The surface this antibody Fv covers on RstA, a DNA-binding transcriptional regulator from Enterobacteriaceae, consists of a largely hydrophobic helix face and the neighbouring strand ends and loops, which carry a cluster of acidic side chains. The structures and outcomes that follow are all predictions from models, and none has been tested in the laboratory.

Target: MNTIVFVEDDAEVGSLIAAYLAKHDMQVTVEPRGDQAEETILRENPDLVLLDIMLPGKDGMTICRDLRAKWSGPIVLLTSPR

Starting design: VH: QVQLVQSGAEVKKPGSSVKVSCKASGGTSNSLLYSWVRQAPGQGLEWMGSIITFIGETNYAQKFQGRVTITADESTSTAYMELSSLRSEDTAVYYCARRGFDKKTHWGQGTLVTVSS VL: DIQMTQSPSSVSASVGDRVTITCRASQGIGNYLNWYQQKPGKAPKLLIYAASYLQSGVPSRFSGSGSGTDFTLTISSLQPEDFATYYCQQTTLQKTFGQGTKVEIK

Predicted starting complex, target first:
């Protein structure tokens, strides 16, 4: 089973995307707080991080930079889909 | 700047359906979420539902579950809201709102739907 | 559904006044609350998201505070363009609006 941490502050977006990914056999943990994202990611050690850039407080670019000093897994920053 | 243009005003009979369109233009970023909000004359705002466009997942207000269908066509950058079994209390201005990945929200101009016999 | 109760339902104020509008949720919603401004005949405009974060382009005289169940929108010095109706909206899954607060010129 592939595990994902999804850093997303919008409850509706987080819930709907997690439900969609669960239909595709991905276990998603939604972390709504940017200031807790690093701790959650290190604890969960997921196969993938989905990371919203625009978060209240600590933005996704800052989270990504801070995280890279401590964690080396793949991070996908949320932008427009291709 | 992103602009949302909604379809024109409609007059409907009770028991019929209405489908309002909301076309986005003028921007380069894709939409993440469309929401539909209505406002009866002299009344407050009422959220009806939302759609995440690129996966098609919807979230409907419980009051409208079974009567509302929200869809999106990414090829035309257009969202739709269809409301069935219309009643006089459905007379309202219907707004679409679009949120991009940049968290910016844009609103359509509103569409007046009048339900009368 | 989470009920959102705004008060007051209207306020008469003069340019330069400090205006405070409150919004109460029937159960805890964390910081999942938006504030909107609406002028007659126009679509709503987002002012504040996540209870306290000012939307881009919104004047700094607008501020939001609160968490859990009690929230406040403050206009520190009312301007002529601020006469409008204001709505709170809880932004959990069943996104309900408050009934609105009309700010009128005295």
């Amino acid at each position: 089973m592939n595990t994902i941490v999804f850093v997303e502050d919008d409850a509706e977006v987080g819930s709907l995307i997690a439900a969609y990914l669960a239909k595709h056999d991905m276990q998603v943990t939604v972390e709504p707080r940017g200031d807790q994202a690093e701790e959650t990611i290190l604890r969960e050690n997921p196969d993938l991080v989905l990371l919203d850039i625009m978060l209240p407080g600590k933005d996704g670019m800052t989270i990504c930079r801070d995280l890279r000093a401590k964690w080396s897994g793949p991070i996908v920053l949320l932008t427009s889909p291709r | 700047q992103v602009q949302l243009v909604q379809s024109g005003a409609e007059v409907k009979k009770p028991g019929s359906s209405v489908k309002v369109s909301c076309k986005a233009s003028g921007g380069t970023s894709n939409s993440l979420l469309y929401s539909w909000v209505r406002q009866a004359p002299g009344q407050g705002l009422e959220w009806m539902g939302s759609i995440i466009t690129f996966i098609g997942e919807t979230n409907y207000a419980q009051k409208f579950q079974g009567r509302v269908t929200i869809t999106a066509d990414e090829s035309t950058s257009t969202a739709y809201m269809e409301l069935s079994s219309l009643r006089s209390e459905d007379t309202a201005v219907y707004y679409c709102a679009r949120r991009g990945f940049d968290k910016k929200t844009h609103w359509g101009q509103g569409t007046l739907v009048t339900v009368s016999s | 559904d989470i009920q959102m109760t705004q008060s007051p339902s209207s306020v008469s104020a003069s340019v330069g006044d400090r205006v405070t509008i409150t919004c109460r949720a029937s159960q805890g919603i964390g910081n999942y609350l938006n504030w909107y401004q609406q002028k007659p005949g126009k679509a709503p405009k987002l002012l504040i998201y996540a209870a306290s974060y000012l939307q881009s382009g919104v004047p700094s005289r607008f501020s939001g505070s609160g968490s859990g169940t009690d929230f406040t929108l403050t206009i520190s010095s009312l301007q002529p363009e601020d006469f409008a109706t204001y709505y709170c909206q809880q932004t959990t899954l069943q996104k309900t609006f408050g009934q609105g607060t009309k700010v009128e010129i005295k």

Binder residues carry H: for the heavy chain or L: for the light chain, and target residues have no prefix. Numbering is sequential along each chain. At the start, CDR-H2 lies along the helix at V13, L16, I17 and Y20, while CDR-H3 reaches the acidic E8, D9, D10 and D52 and the segment from L78 to S80. The light chain meets A11, E12, S15 and P56. Each mutant is made from the running best and compared with it.

## Mutant 1: H:F101Y/L:A50V

Versus the running best, H:F101Y/L:A50V is predicted to bind about equally well. In CDR-H3, tyrosine rests against L78, T79 and S80 just as phenylalanine does, and its hydroxyl finds no new partner. In CDR-L2, valine firms up a marginal contact with P56, without a net gain for the pair. The starting design stays.

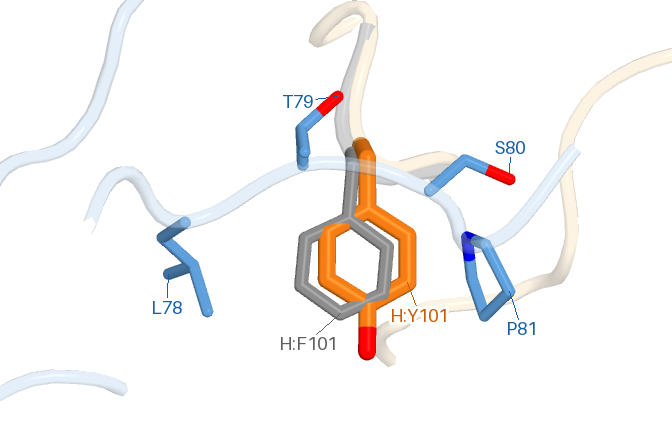
H:F101Y beside target L78, T79, S80 and P81, with the old side chain in gray, the new one in orange and target residues in blue. The close-ups each come from a single predicted structure, whose polar contacts are dashed; the discussion ignores those that don't recur across predictions.

## Mutant 2: H:E57M/H:F101W

H:E57M/H:F101W is likely a better binder than the running best. In CDR-H2, methionine keeps the contacts with L16 and Y20 but gives up glutamate's salt bridge to K23. Tryptophan retains L78 and T79, extends to I17 and D52, and makes a backbone hydrogen bond to S80. The larger ring plausibly fills the space between helix and strands better, although the two substitutions share the credit. Both are carried forward.

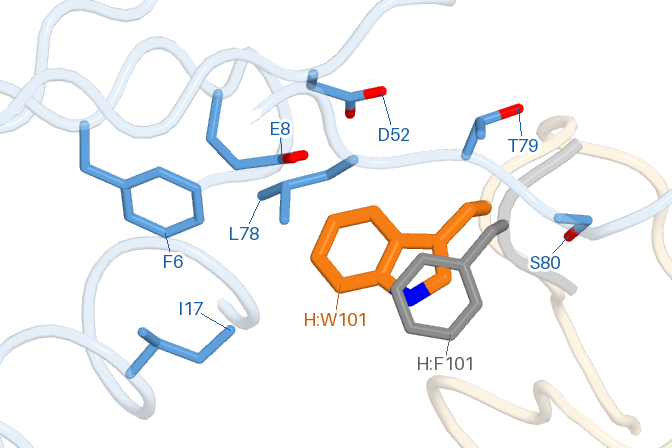
H:F101W among target F6, E8, I17, D52, L78, T79 and S80.

## Mutant 3: L:Y32W

Checked in silico, L:Y32W looks like a large downgrade. This CDR-L1 position keeps its contact with A11 and adds target P32. Elsewhere, H:F54 gains I17 while H:W101 loses D52. The bulky, rigid indole may shift how the Fv sits, but these contacts do not explain so large a loss.

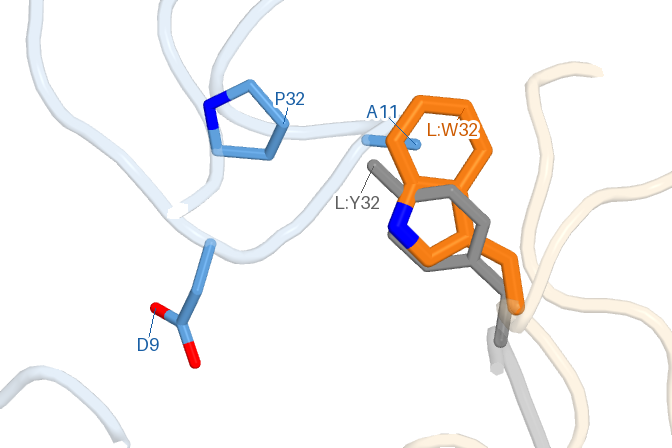
L:Y32W near target D9, A11 and P32.

## Mutant 4: H:R99D

The H:R99D variant is predicted to be a far weaker binder than the running best. Arginine in CDR-H3 forms salt bridges with E8 and D10, whereas with aspartate the model cannot place the binder reliably. The likely cause is that attraction to the acidic cluster becomes repulsion, so arginine stays.

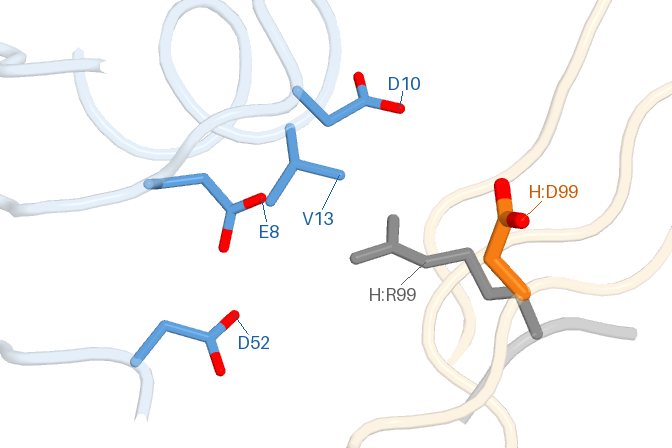
H:R99D with target E8, D10, V13 and D52.

## Mutant 5: H:N30Y/L:T91M

Versus the running best, H:N30Y/L:T91M is expected to bind far worse. Before substitution, H:N30 in CDR-H1 lies against P81, and L:T91 in CDR-L3 only grazes A11. Afterwards no dependable binding arrangement emerges. Both new side chains are larger, so crowding is plausible, but we cannot assign it to either one.

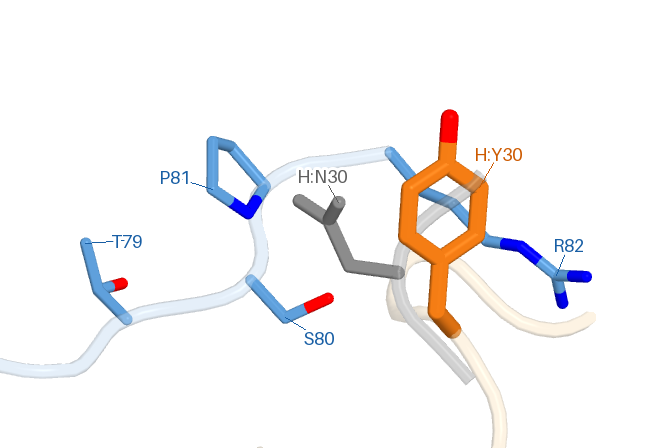
H:N30Y near target T79, S80, P81 and R82.

## Mutant 6: H:W101R/H:K103R

H:W101R/H:K103R is likely a much poorer binder than the running best, and its placement on the target is uncertain. The first substitution puts a charge where the indole meets hydrophobic I17 and L78. The second replaces a lysine that bridges E8, D9 and D52 and hydrogen-bonds to the M54 backbone. Arginine keeps that charge, but its broad, flat head may not fit the same site. Either change could be responsible.

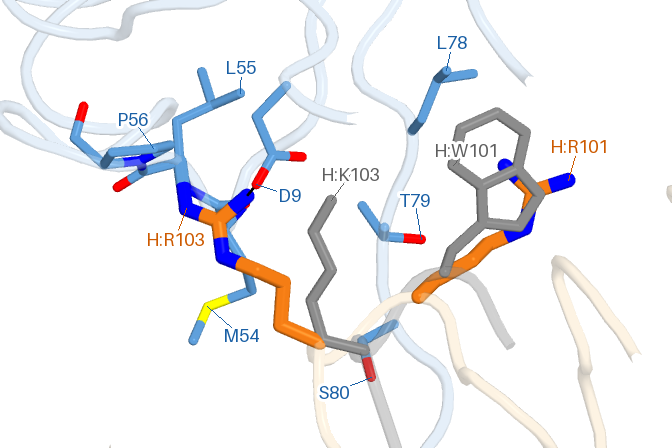
H:W101R/H:K103R with target D9, M54, L55, P56, L78, T79 and S80.

## Mutant 7: H:W101P/L:Y32Q

In silico, H:W101P/L:Y32Q looks like a severe downgrade, again without a trustworthy model of the complex. Proline cannot span the space from I17 to T79 as tryptophan does, and it constrains the CDR-H3 backbone. Glutamine removes the ring lying against A11. Losing two aromatic contacts probably matters, though their shares are unknown.

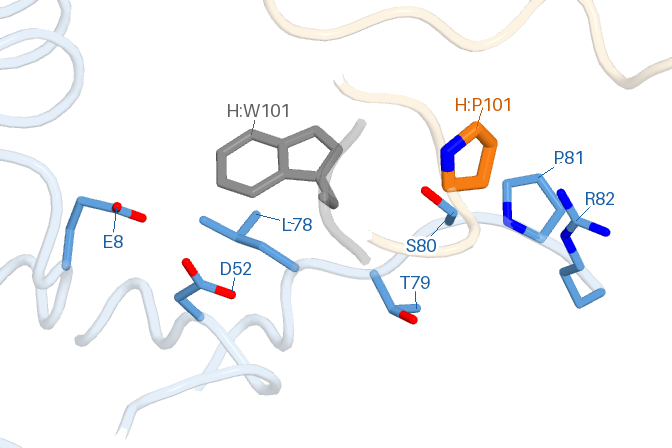
H:W101P, with the variant laid onto the earlier design's pose, near target E8, D52 and L78 through R82.

## Mutant 8: H:R99Y/L:Y32L

Set against the running best, the H:R99Y/L:Y32L variant is a weaker binder by prediction. Tyrosine forfeits the salt bridges to E8 and D10 and merely brushes D10. Leucine makes only glancing contact with D9 and A11, and H:W101 loses D52. The drop is smaller than with H:R99D, consistent with a neutral residue costing less than an acidic one, although the second substitution clouds the comparison.

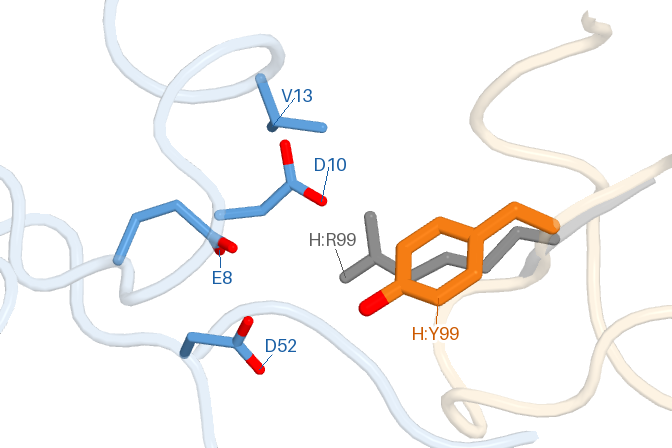
H:R99Y with target E8, D10, V13 and D52.

## Mutant 9: H:M57E/L:Y32R

Versus the running best, H:M57E/L:Y32R is modelled to bind about as well. Glutamate restores the K23 salt bridge while keeping L16 and Y20. Arginine keeps A11 and hydrogen-bonds to the D9 backbone. Elsewhere, L:K95 gains a salt bridge to D10 as H:R99 loses some contact with it. Either both substitutions are tolerated or their effects cancel, and neither is kept.

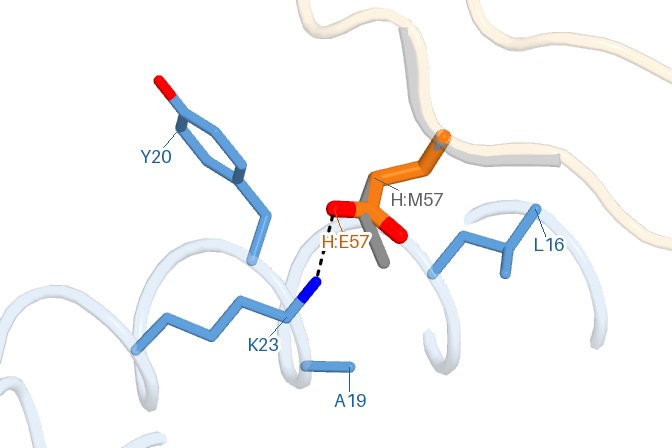
H:M57E beside target L16, A19, Y20 and K23.

## Mutant 10: H:D102N

H:D102N is likely a better binder than the running best. Aspartate at this CDR-H3 position scarcely reaches M54 and S80, whereas asparagine settles against S80. Its neighbour H:W101 gains V13, though H:R99 sits less closely against D10. The amide is about the same size as the acid, so the benefit may come from removing negative charge from a loop facing an acidic surface. This mutant becomes the running best.

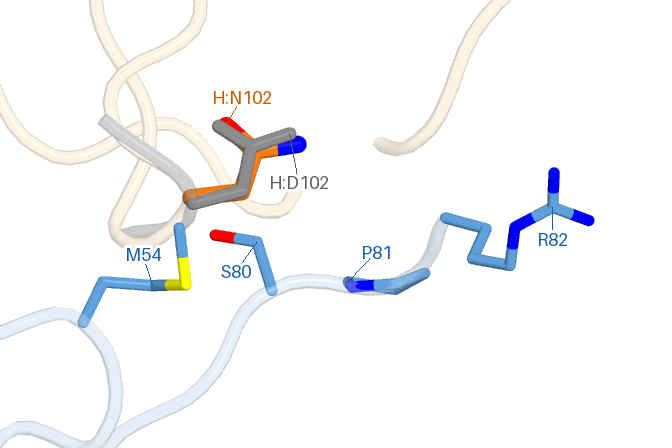
H:D102N near target M54, S80, P81 and R82.

## Mutant 11: H:L32Y

Checked in silico, H:L32Y looks like a downgrade. Both leucine and tyrosine contact V13 from CDR-H1, so the difference lies in the neighbours. H:R99 gains closer contact with D10 and L:Y49 reaches P56, but H:W101 loses V13, I17 and D52. The larger ring appears to displace the tryptophan from its site, and leucine stays.

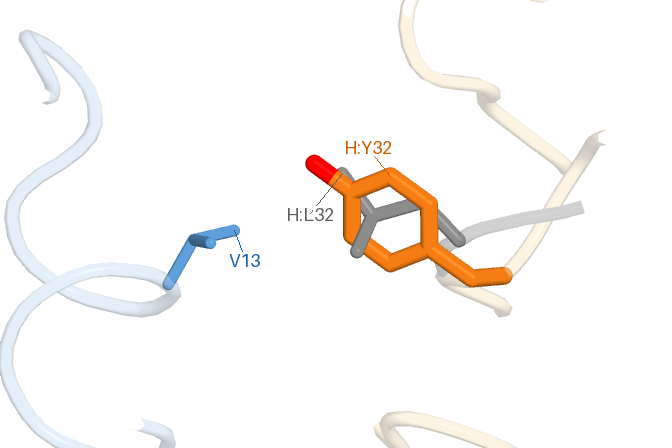
H:L32Y beside target V13.

## Mutant 12: H:N59I/H:N102D

The H:N59I/H:N102D variant is predicted to be a far weaker binder than the running best, with no well-defined placement. H:N59 in CDR-H2 hydrogen-bonds to E12 and touches L16, while H:N102 rests against S80. Reverting H:102 alone would simply recreate mutant 2, which has a defined interface, so the collapse points to H:N59I. Isoleucine cannot donate the hydrogen bond and probably suits the charged E12 poorly.

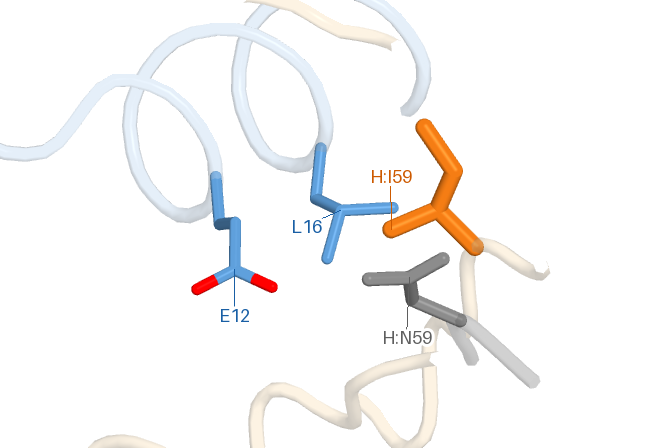
H:N59I with target E12 and L16.

## Mutant 13: H:N30D/H:T105Q

Versus the running best, H:N30D/H:T105Q is predicted to bind better. Aspartate trades asparagine's contact with P81 for a hydrogen bond and close contact with S80. H:105 has no lasting target contact as either residue. H:N102 gains a backbone hydrogen bond to S80 as H:W101 loses contact there, while H:L33 reaches E12 and L:A50 reaches P56. Better pairing with S80 is a reasonable explanation, but an indirect effect of glutamine remains possible. Both substitutions are carried forward.

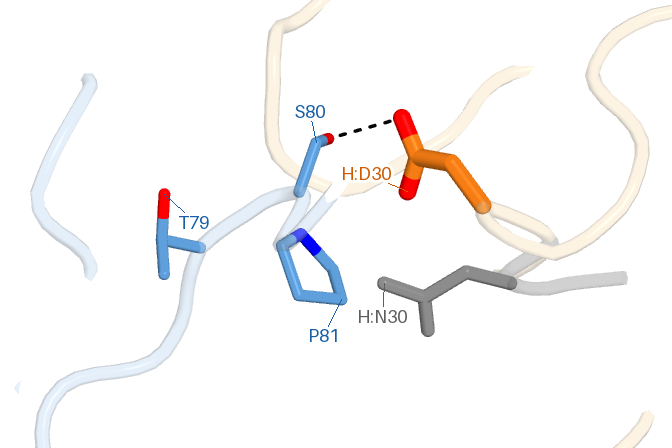
H:N30D near target T79, S80 and P81.

## Mutant 14: L:Y49P/L:Y53F

L:Y49P/L:Y53F is likely on par with the running best. The framework position L:49 makes no stable target contact before or after. In CDR-L2, phenylalanine keeps P56 but loses G57. L:A50 also slips from P56, and H:N59 sits less closely against E12. These losses appear to cost little, but the running best stays.

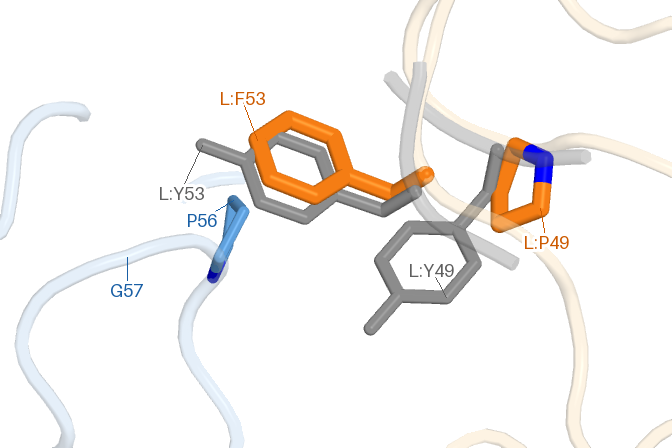
L:Y53F and L:Y49P with target P56 and G57.

## Mutant 15: L:T91A

In silico, L:T91A looks like a wash. Threonine and alanine both just skim A11, so the threonine's extra atoms seem to contribute little. The running best is unchanged.

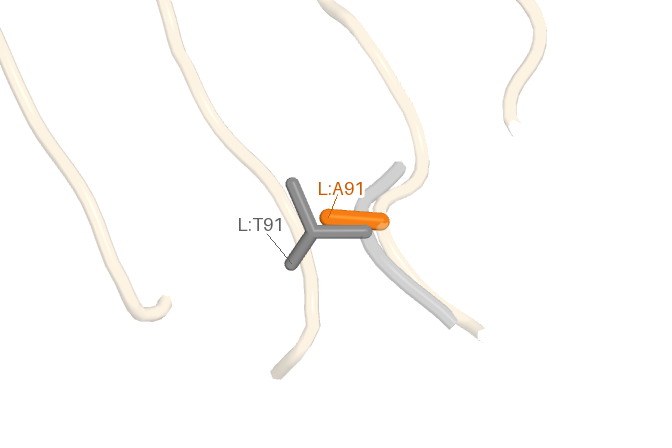
L:T91A, with no target residue close enough to be drawn.

## The resulting design

The overall best is mutant 13, which carries H:N30D/H:E57M/H:F101W/H:D102N/H:T105Q relative to the start. It is predicted to bind far better than the starting design, and its interface is modelled with confidence.

Final design: VH: QVQLVQSGAEVKKPGSSVKVSCKASGGTSDSLLYSWVRQAPGQGLEWMGSIITFIGMTNYAQKFQGRVTITADESTSTAYMELSSLRSEDTAVYYCARRGWNKKQHWGQGTLVTVSS VL: DIQMTQSPSSVSASVGDRVTITCRASQGIGNYLNWYQQKPGKAPKLLIYAASYLQSGVPSRFSGSGSGTDFTLTISSLQPEDFATYYCQQTTLQKTFGQGTKVEIK

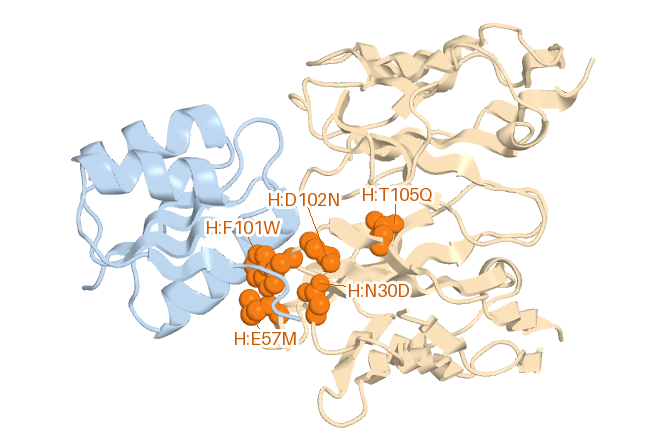
The whole final complex, with the target in pale blue, the binder in pale orange and side chains that differ from the start as orange spheres.

## What RstA wants from a binder

At the acidic cluster, the predictions favor positive charge: arginine at H:99 for D10, and lysine at H:103 for D9, D52 and the M54 backbone, although H:103 is never varied alone. Between them, they favor neutral asparagine at H:102 and a large aromatic at H:101, with tryptophan spanning V13, I17, L78 and T79.

Along the helix, the favored design presents hydrophobic H:L32, H:I52, H:I55 and H:M57, though glutamate remains plausible at H:57. E12 is met by hydrogen bonds from H:S50 and H:N59 and a salt bridge from L:K95. At the edge, S80 pairs with a small polar side chain, aspartate at H:30. Light-chain positions L:49, L:50, L:53 and L:91 appear to tolerate the particular changes in mutants 1, 14 and 15, without net gain.

The predictions argue against acidic residues at H:99 or H:102, isoleucine at H:59, and extra aromatic bulk at H:32 or L:32. They also caution against giving up the aromatic ring at H:101, though that evidence comes only from double mutants.